Engineer: An aromatic tryptophan sits on a helix at this site on a NUDIX hydrolase from Alphaproteobacteria, our target for a 72-residue minibinder.

The target sequence is: MDKLPLKKVARKAGPGTQFAALCYRRRKGKDHEILLVTTRGTGRWIPPKGWPMKGVSPDKAAAREAWEEAGVVGEVHEVSLGRYSYTREASGDGKGSQEAYIFPLEVLELATTFKEKGQRKVRWFSPRKAAMLVREPKLKKIIRDFDPAKLS

The starting binder is: MKELSEEEKKRIFEKGERLIEEGRYEEALSFAREKLEEMPGYSEDSARFLFDSMTDLLIKAYKLIKEEEAAQ

In silico complex, binder last:
Amino acid sequence: MDKLPLKKVARKAGPGTQFAALCYRRRKGKDHEILLVTTRGTGRWIPPKGWPMKGVSPDKAAAREAWEEAGVVGEVHEVSLGRYSYTREASGDGKGSQEAYIFPLEVLELATTFKEKGQRKVRWFSPRKAAMLVREPKLKKIIRDFDPAKLS
Amino acid sequence: MKELSEEEKKRIFEKGERLIEEGRYEEALSFAREKLEEMPGYSEDSARFLFDSMTDLLIKAYKLIKEEEAAQ
């Protein structure tokens, strides 16, 4: 799948769309790693994600959520890697399927003080392990296919 | 909830720029971290300014530190 420019993501995002960050770090002489957080409900491993923010572009909203949920500070890429469907845990009516667009974010540091500190587990994983831990089939493929060297 | 005036935003942005111009990259990192930690106390508009400007500053400082290390 070709990269999704920011303008296209903004146009296609409807109600119930979230923006996620594929948080990664480069390793000299080694494969990159992926940062995941747990959901507050069932403790499932997911990329940081959240709802659109008024006046904030989708990529910057993803970066802001990564900071709020995991203390991530880094450089978000404005071209999305694609979208995936996920199930909301807190839906009381059983209609929990939603979509998220995910943007690569190179982590430069993890803050020690941030909004949701202590509310979620935050961990680094190999790409293979991260793909195993997330539940969403399209997200597994996005993680498996992700190559930071191809971002330019 | 606090708001930054346009004059305060200008001073914050210009301080970051000056630290970079003067090669004070570790101070730029410290300044950016301090402002990001202050974010939860601000209005959404001010928090957006802080997040955008201070993450940009942090990214720039990291790149310049790396470039200096590679030039040795």

How do they meet?

Analyst: All structures and outcomes here are model predictions, and experiments might show something different. On the binder's second helix, Met39 and Pro40 touch that tryptophan, target Trp67, while Leu36 meets target Val73 and Arg33 pairs with target Glu109. The third helix runs from target Val56 and Arg64 across to strands carrying Glu75 and Leu108. This design is our first template, the running best on which swaps are made.

Engineer: What does Phe51Trp do in the binder's third helix?

Analyst: Predicted affinity falls sharply. Either ring lies against target Ala63, Arg64 and Trp67, so the contacts don't explain the loss. The larger indole may fit this space poorly.

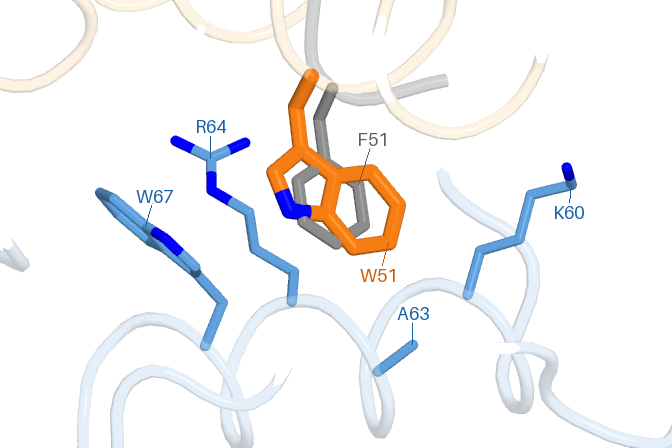
Phe51Trp beside target Lys60, Ala63, Arg64 and Trp67, with the old side chain gray, the new one orange and target residues blue. Dashes in these pictures mark polar contacts in a single prediction; the text goes by what most predictions agree on, which may be fewer bonds.

Engineer: And Ile59Lys, further along that helix?

Analyst: It scores below the template. Isoleucine covers target Gly74, Glu75 and Leu108, and lysine gives up Gly74. Binder Thr55 picks up target Val73, but binder Leu58 leaves Leu108 and binder Lys63 loses its salt bridge to Glu75. A long, charged chain seems to unsettle the neighboring packing.

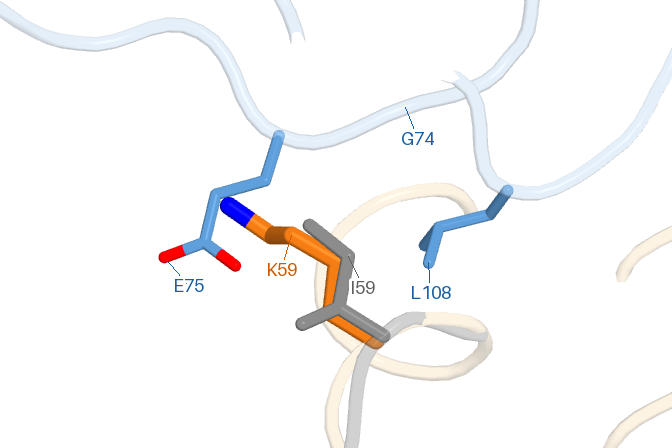
Ile59Lys with target Gly74, Glu75 and Leu108.

Engineer: How about Arg48Gln, early in the same helix?

Analyst: Predicted affinity rises, and this design becomes the template. Glutamine keeps the contact with target Val56 and adds a hydrogen bond to target Arg64. Replacing a positive charge near that arginine with a neutral acceptor is a plausible reason.

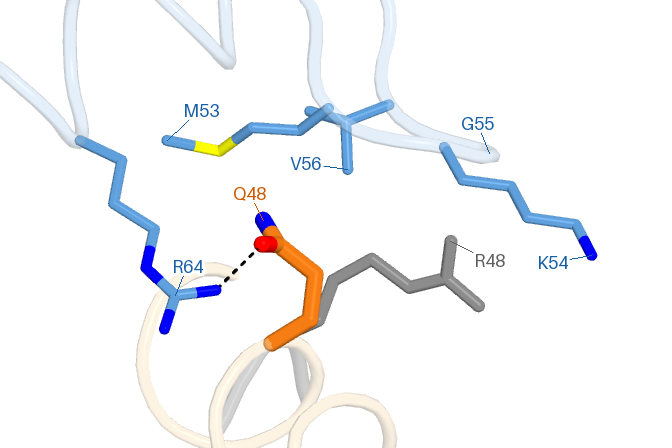
Arg48Gln with target Met53, Val56 and Arg64.

Engineer: What if that position then takes Gln48Tyr?

Analyst: The swap is expected to hurt. Tyrosine leans on target Arg64 and hydrogen-bonds to target Glu68, but abandons Val56 and the hydrogen bond to Arg64. Binder Glu44 also loses its salt bridge to Arg64, while binder Glu37 and Leu58 leave target Thr113 and Leu108, respectively. Accommodating the ring may shift the binder.

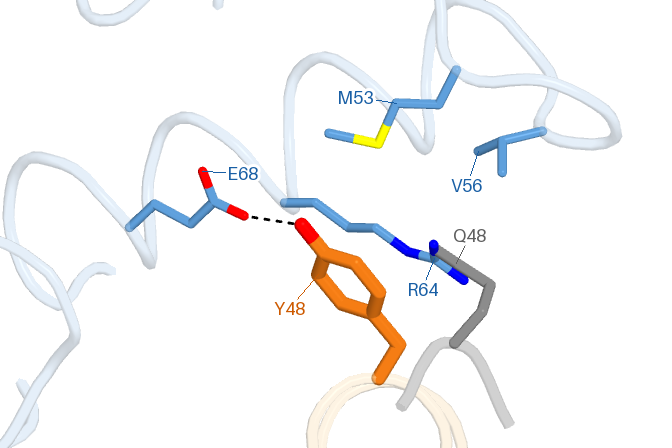
Gln48Tyr among target Met53, Val56, Arg64 and Glu68.

Engineer: What happens with Tyr62Arg, late in the third helix?

Analyst: Predicted affinity drops. Tyrosine rests on target Leu108 and hydrogen-bonds to Glu109. Arginine still touches Leu108, bonds to its backbone and forms a salt bridge with Glu109. That looks favorable, so the contacts leave the drop unexplained, though a rigid ring may cover the leucine better.

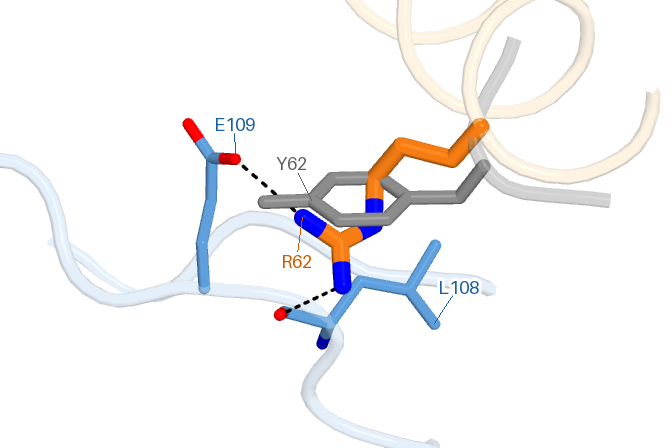
Tyr62Arg with target Leu108 and Glu109.

Engineer: And Ser5Thr together with Tyr62Arg?

Analyst: This design also scores below the template. Binder position 5 lies in a loop and makes no lasting contact with the target as either residue. Arg62 repeats its interactions with target Leu108 and Glu109, and the loop swap doesn't rescue it.

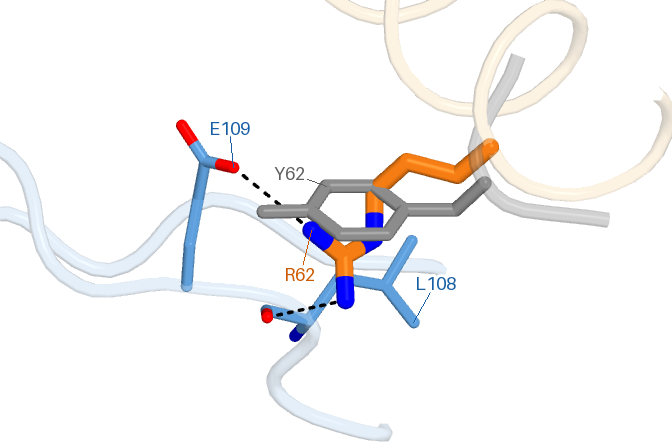
Tyr62Arg from the paired swap, beside target Leu108 and Glu109.

Engineer: Back at binder position 59, how does Ile59Val fare?

Analyst: It is expected to help, and Val59 joins Gln48 in the template. Valine touches target Gly74, Glu75 and Leu108 just as isoleucine does, so no new contact accounts for the gain. Perhaps the shorter branched chain sits more comfortably against the strand, where glycine leaves the backbone exposed.

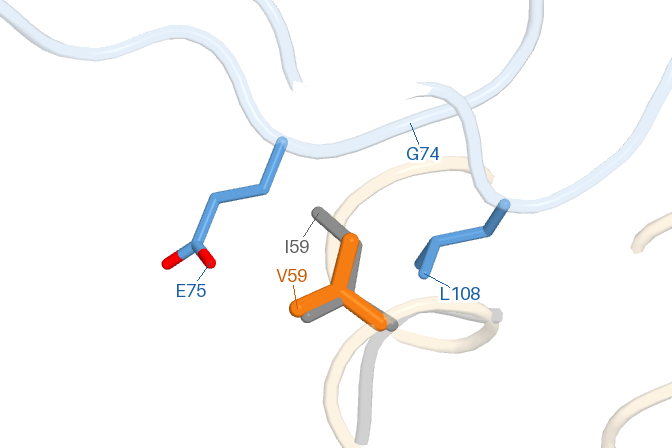
Ile59Val against target Gly74, Glu75 and Leu108.

Engineer: What about Val59Lys from there?

Analyst: It scores far below the template. As with the earlier lysine, contact with target Gly74 disappears, along with the salt bridge from binder Lys63 to target Glu75. Despite the nearby acid, this spot appears to prefer a compact nonpolar group to a positive charge.

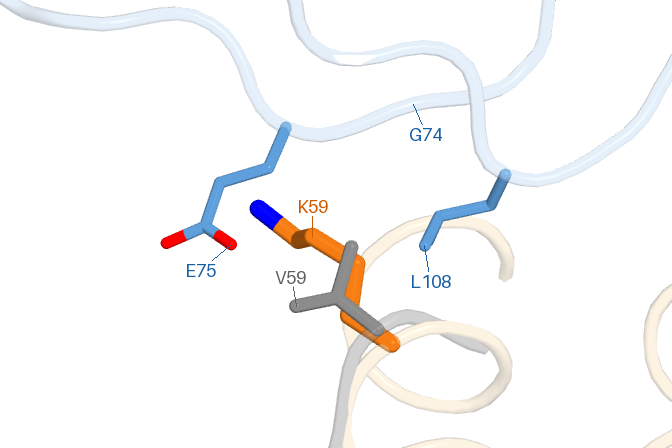
Val59Lys with target Gly74, Glu75 and Leu108.

Engineer: One helical turn on, what does Lys63Tyr do?

Analyst: Predicted affinity falls. The salt bridge to target Glu75 gives way to a hydrogen bond with target Glu106 and contact with Leu108, and binder Tyr62 loses its hydrogen bond to Glu109. The new interactions apparently don't repay those losses.

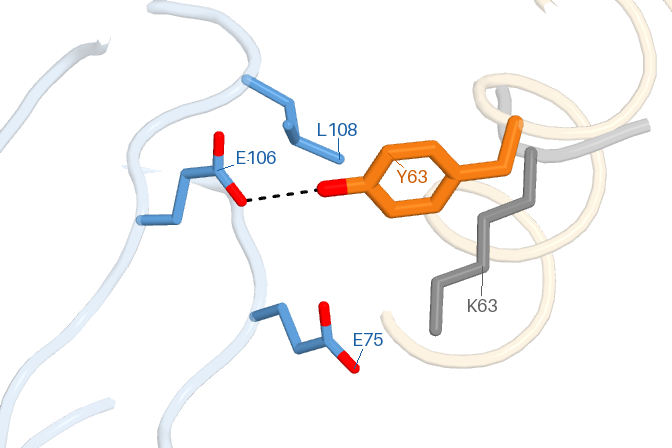
Lys63Tyr near target Glu75, Glu106 and Leu108.

Engineer: Suppose Arg33Asn in the second helix comes with Val59Tyr in the third?

Analyst: That pair is expected to hurt badly. In the template, Arg33 forms a salt bridge with target Glu109, and Val59 nestles against Gly74, Glu75 and Leu108. The variant can't be placed reliably on the target, so its contacts are unknown. A lost charge pair, crowding by tyrosine, or both could be responsible.

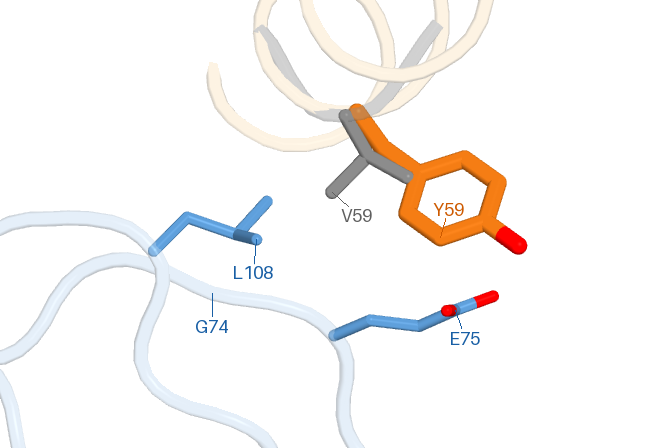
Val59Tyr, with the variant overlaid on the earlier design's pose, beside target Gly74, Glu75 and Leu108.

Engineer: And Pro40Leu in the second helix with Asp52Glu in the third?

Analyst: This design scores above the template, and both swaps carry forward. By this stage Pro40 no longer touches the target consistently, whereas leucine reaches target Trp67, Phe114 and Lys115. Asp52 only grazes target Lys60, while the longer glutamate lies along it and forms a salt bridge. Added hydrophobic burial and better charge pairing are both plausible, but their contributions can't be separated.

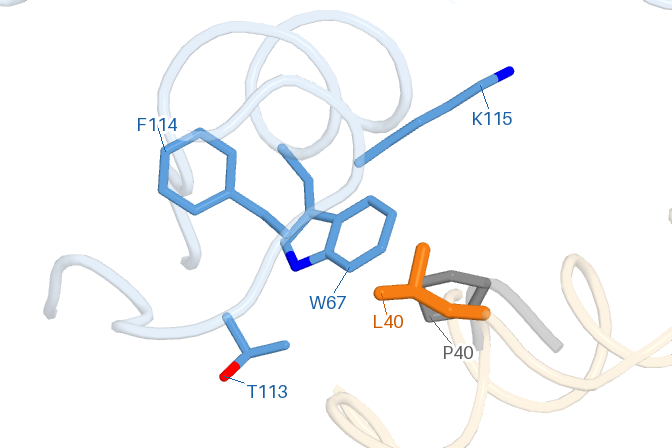
Pro40Leu with target Trp67, Thr113, Phe114 and Lys115.

Engineer: How does Gln48Trp do on that template?

Analyst: Predicted affinity falls steeply. Tryptophan spreads over target Met53, Val56 and Arg64 but lacks glutamine's hydrogen bond to Arg64. Arginine and tyrosine lack it too, which suggests that this bond matters more here than added surface.

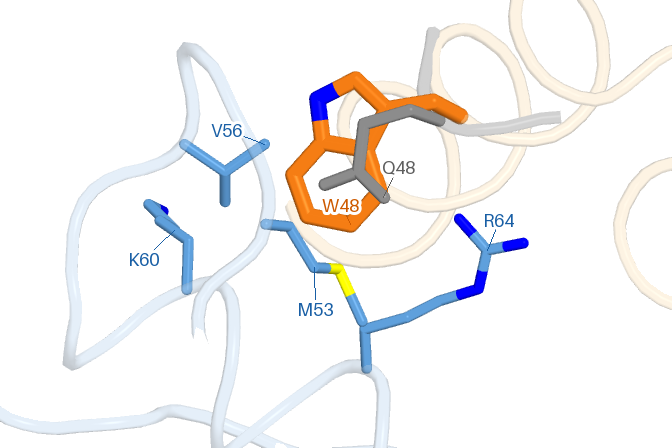
Gln48Trp among target Met53, Val56, Lys60 and Arg64.

Engineer: What about Met39Val in the second helix?

Analyst: It scores about level with the template, which keeps methionine. Met39 touches target Arg64 and Trp67 at this point, and valine reaches only Trp67. The extra reach to the arginine seems to add little.

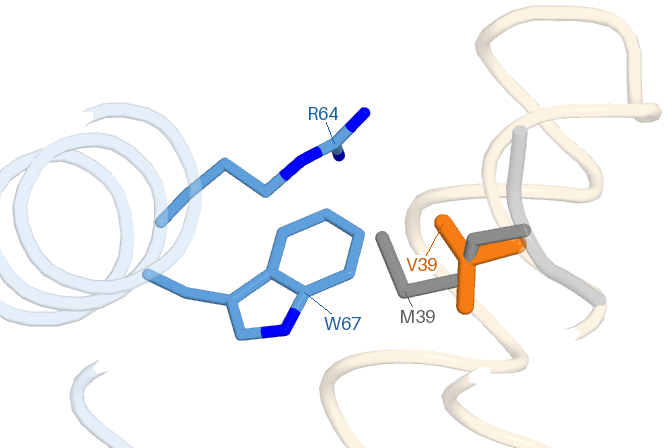
Met39Val beside target Arg64 and Trp67.

Engineer: What comes of combining Phe51Val and Tyr62Lys?

Analyst: Predicted affinity drops a long way. Valine keeps target Arg64 but loses Ala63 and Trp67. Lysine lies against target Leu108 and Glu109, replacing tyrosine's hydrogen bond with a salt bridge. Lost aromatic packing is a reasonable guess, but neither swap appears alone, so the cost can't be assigned to one.

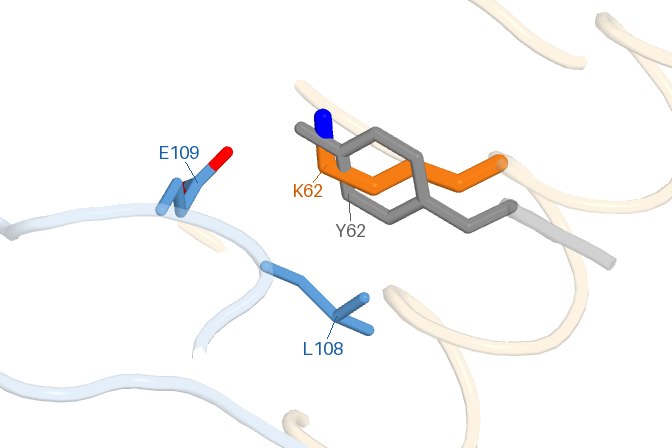
Tyr62Lys with target Leu108 and Glu109.

Engineer: And Leu58Asp, midway along the third helix?

Analyst: The design lands far below the template. Leucine fits against target Val73, Leu108 and Glu109. Aspartate retains only the Val73 packing and brings a negative charge close to Glu109, which also loses its hydrogen bond from binder Tyr62. Repulsion and lost nonpolar cover probably act together.

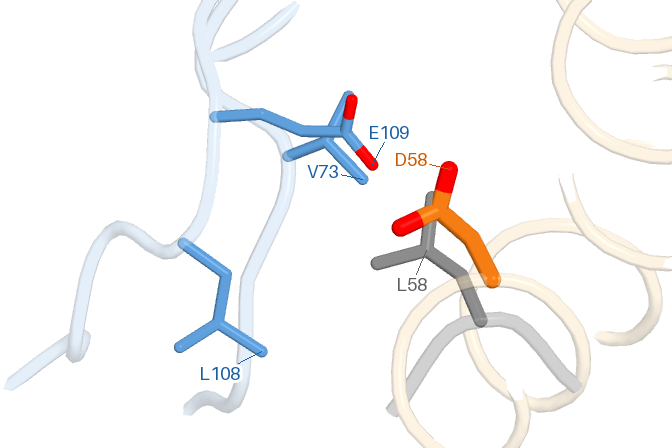
Leu58Asp near target Val73, Leu108 and Glu109.

Engineer: What does Glu37Gln do in the second helix?

Analyst: Predicted affinity is essentially unchanged, so Glu37 stays. Both side chains merely brush the target loop at Thr112 and Thr113, and the charge seems unimportant at this edge.

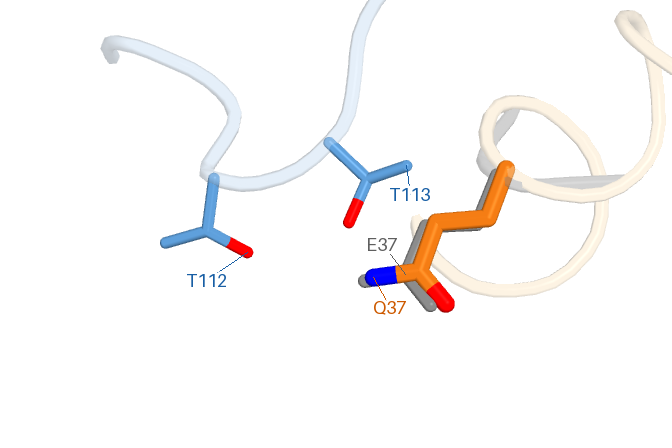
Glu37Gln beside target Thr112 and Thr113.

Engineer: And Met39Leu?

Analyst: It is expected to make little difference, and the template stands. Like valine, leucine holds on to target Trp67 and lets go of Arg64. Several aliphatic shapes appear to serve equally well here.

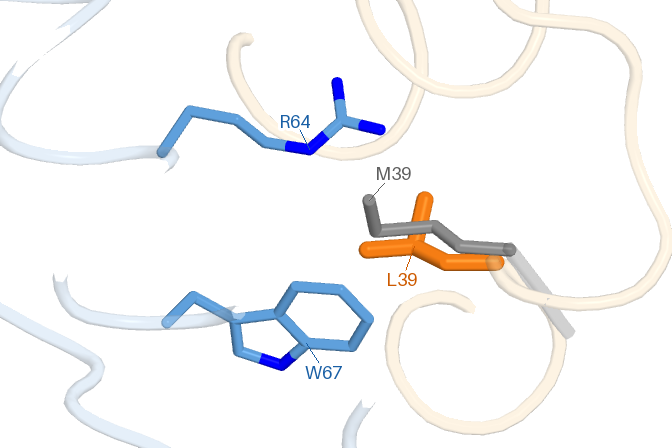
Met39Leu with target Arg64 and Trp67.

Engineer: Which design comes out best overall?

Analyst: The one carrying Pro40Leu, Arg48Gln, Asp52Glu and Ile59Val. It scores far above the starting binder, and its interface is predicted with confidence.

Its sequence is: MKELSEEEKKRIFEKGERLIEEGRYEEALSFAREKLEEMLGYSEDSAQFLFESMTDLLVKAYKLIKEEEAAQ

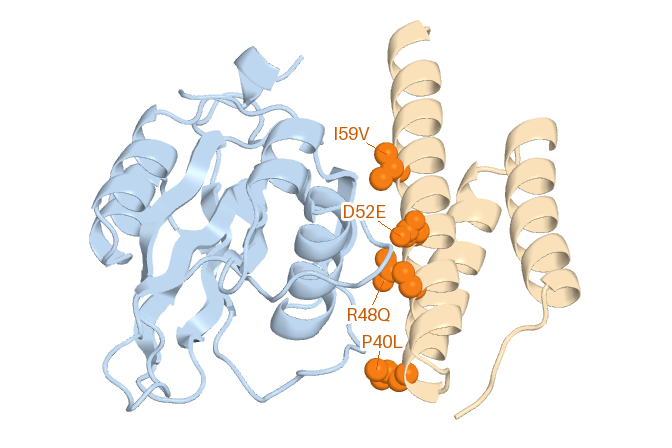
The whole final complex, with the target pale blue, the binder pale orange and side chains that differ from the start as orange spheres.

Engineer: So what does this target want from a binder?

Analyst: The predictions favor two nonpolar patches covered by side chains of well-matched size. Around target Trp67, they favor phenylalanine at binder position 51, an aliphatic residue at 39, and leucine at 40, whose support comes only in combination with Glu52. Along target Val73, Gly74 and Leu108, they favor leucine at binder position 58, a compact valine at 59 and tyrosine at 62. Binder Leu36 also sits there, though it is never varied.

Polar partners border those patches. Binder Gln48 hydrogen-bonds to target Arg64, and binder Arg33, Glu44, Glu52 and Lys63 pair with target Glu109, Arg64, Lys60 and Glu75, respectively. Of these, only Gln48 and Lys63 have support from single swaps.

The predictions disfavor large aromatics at binder position 48, tryptophan at 51, aspartate at 58, lysine at 59, arginine at 62 and tyrosine at 63. Several of those make new contacts and still lower predicted affinity, so the favored side chain is one that fits its own spot while leaving its neighbors' interactions intact.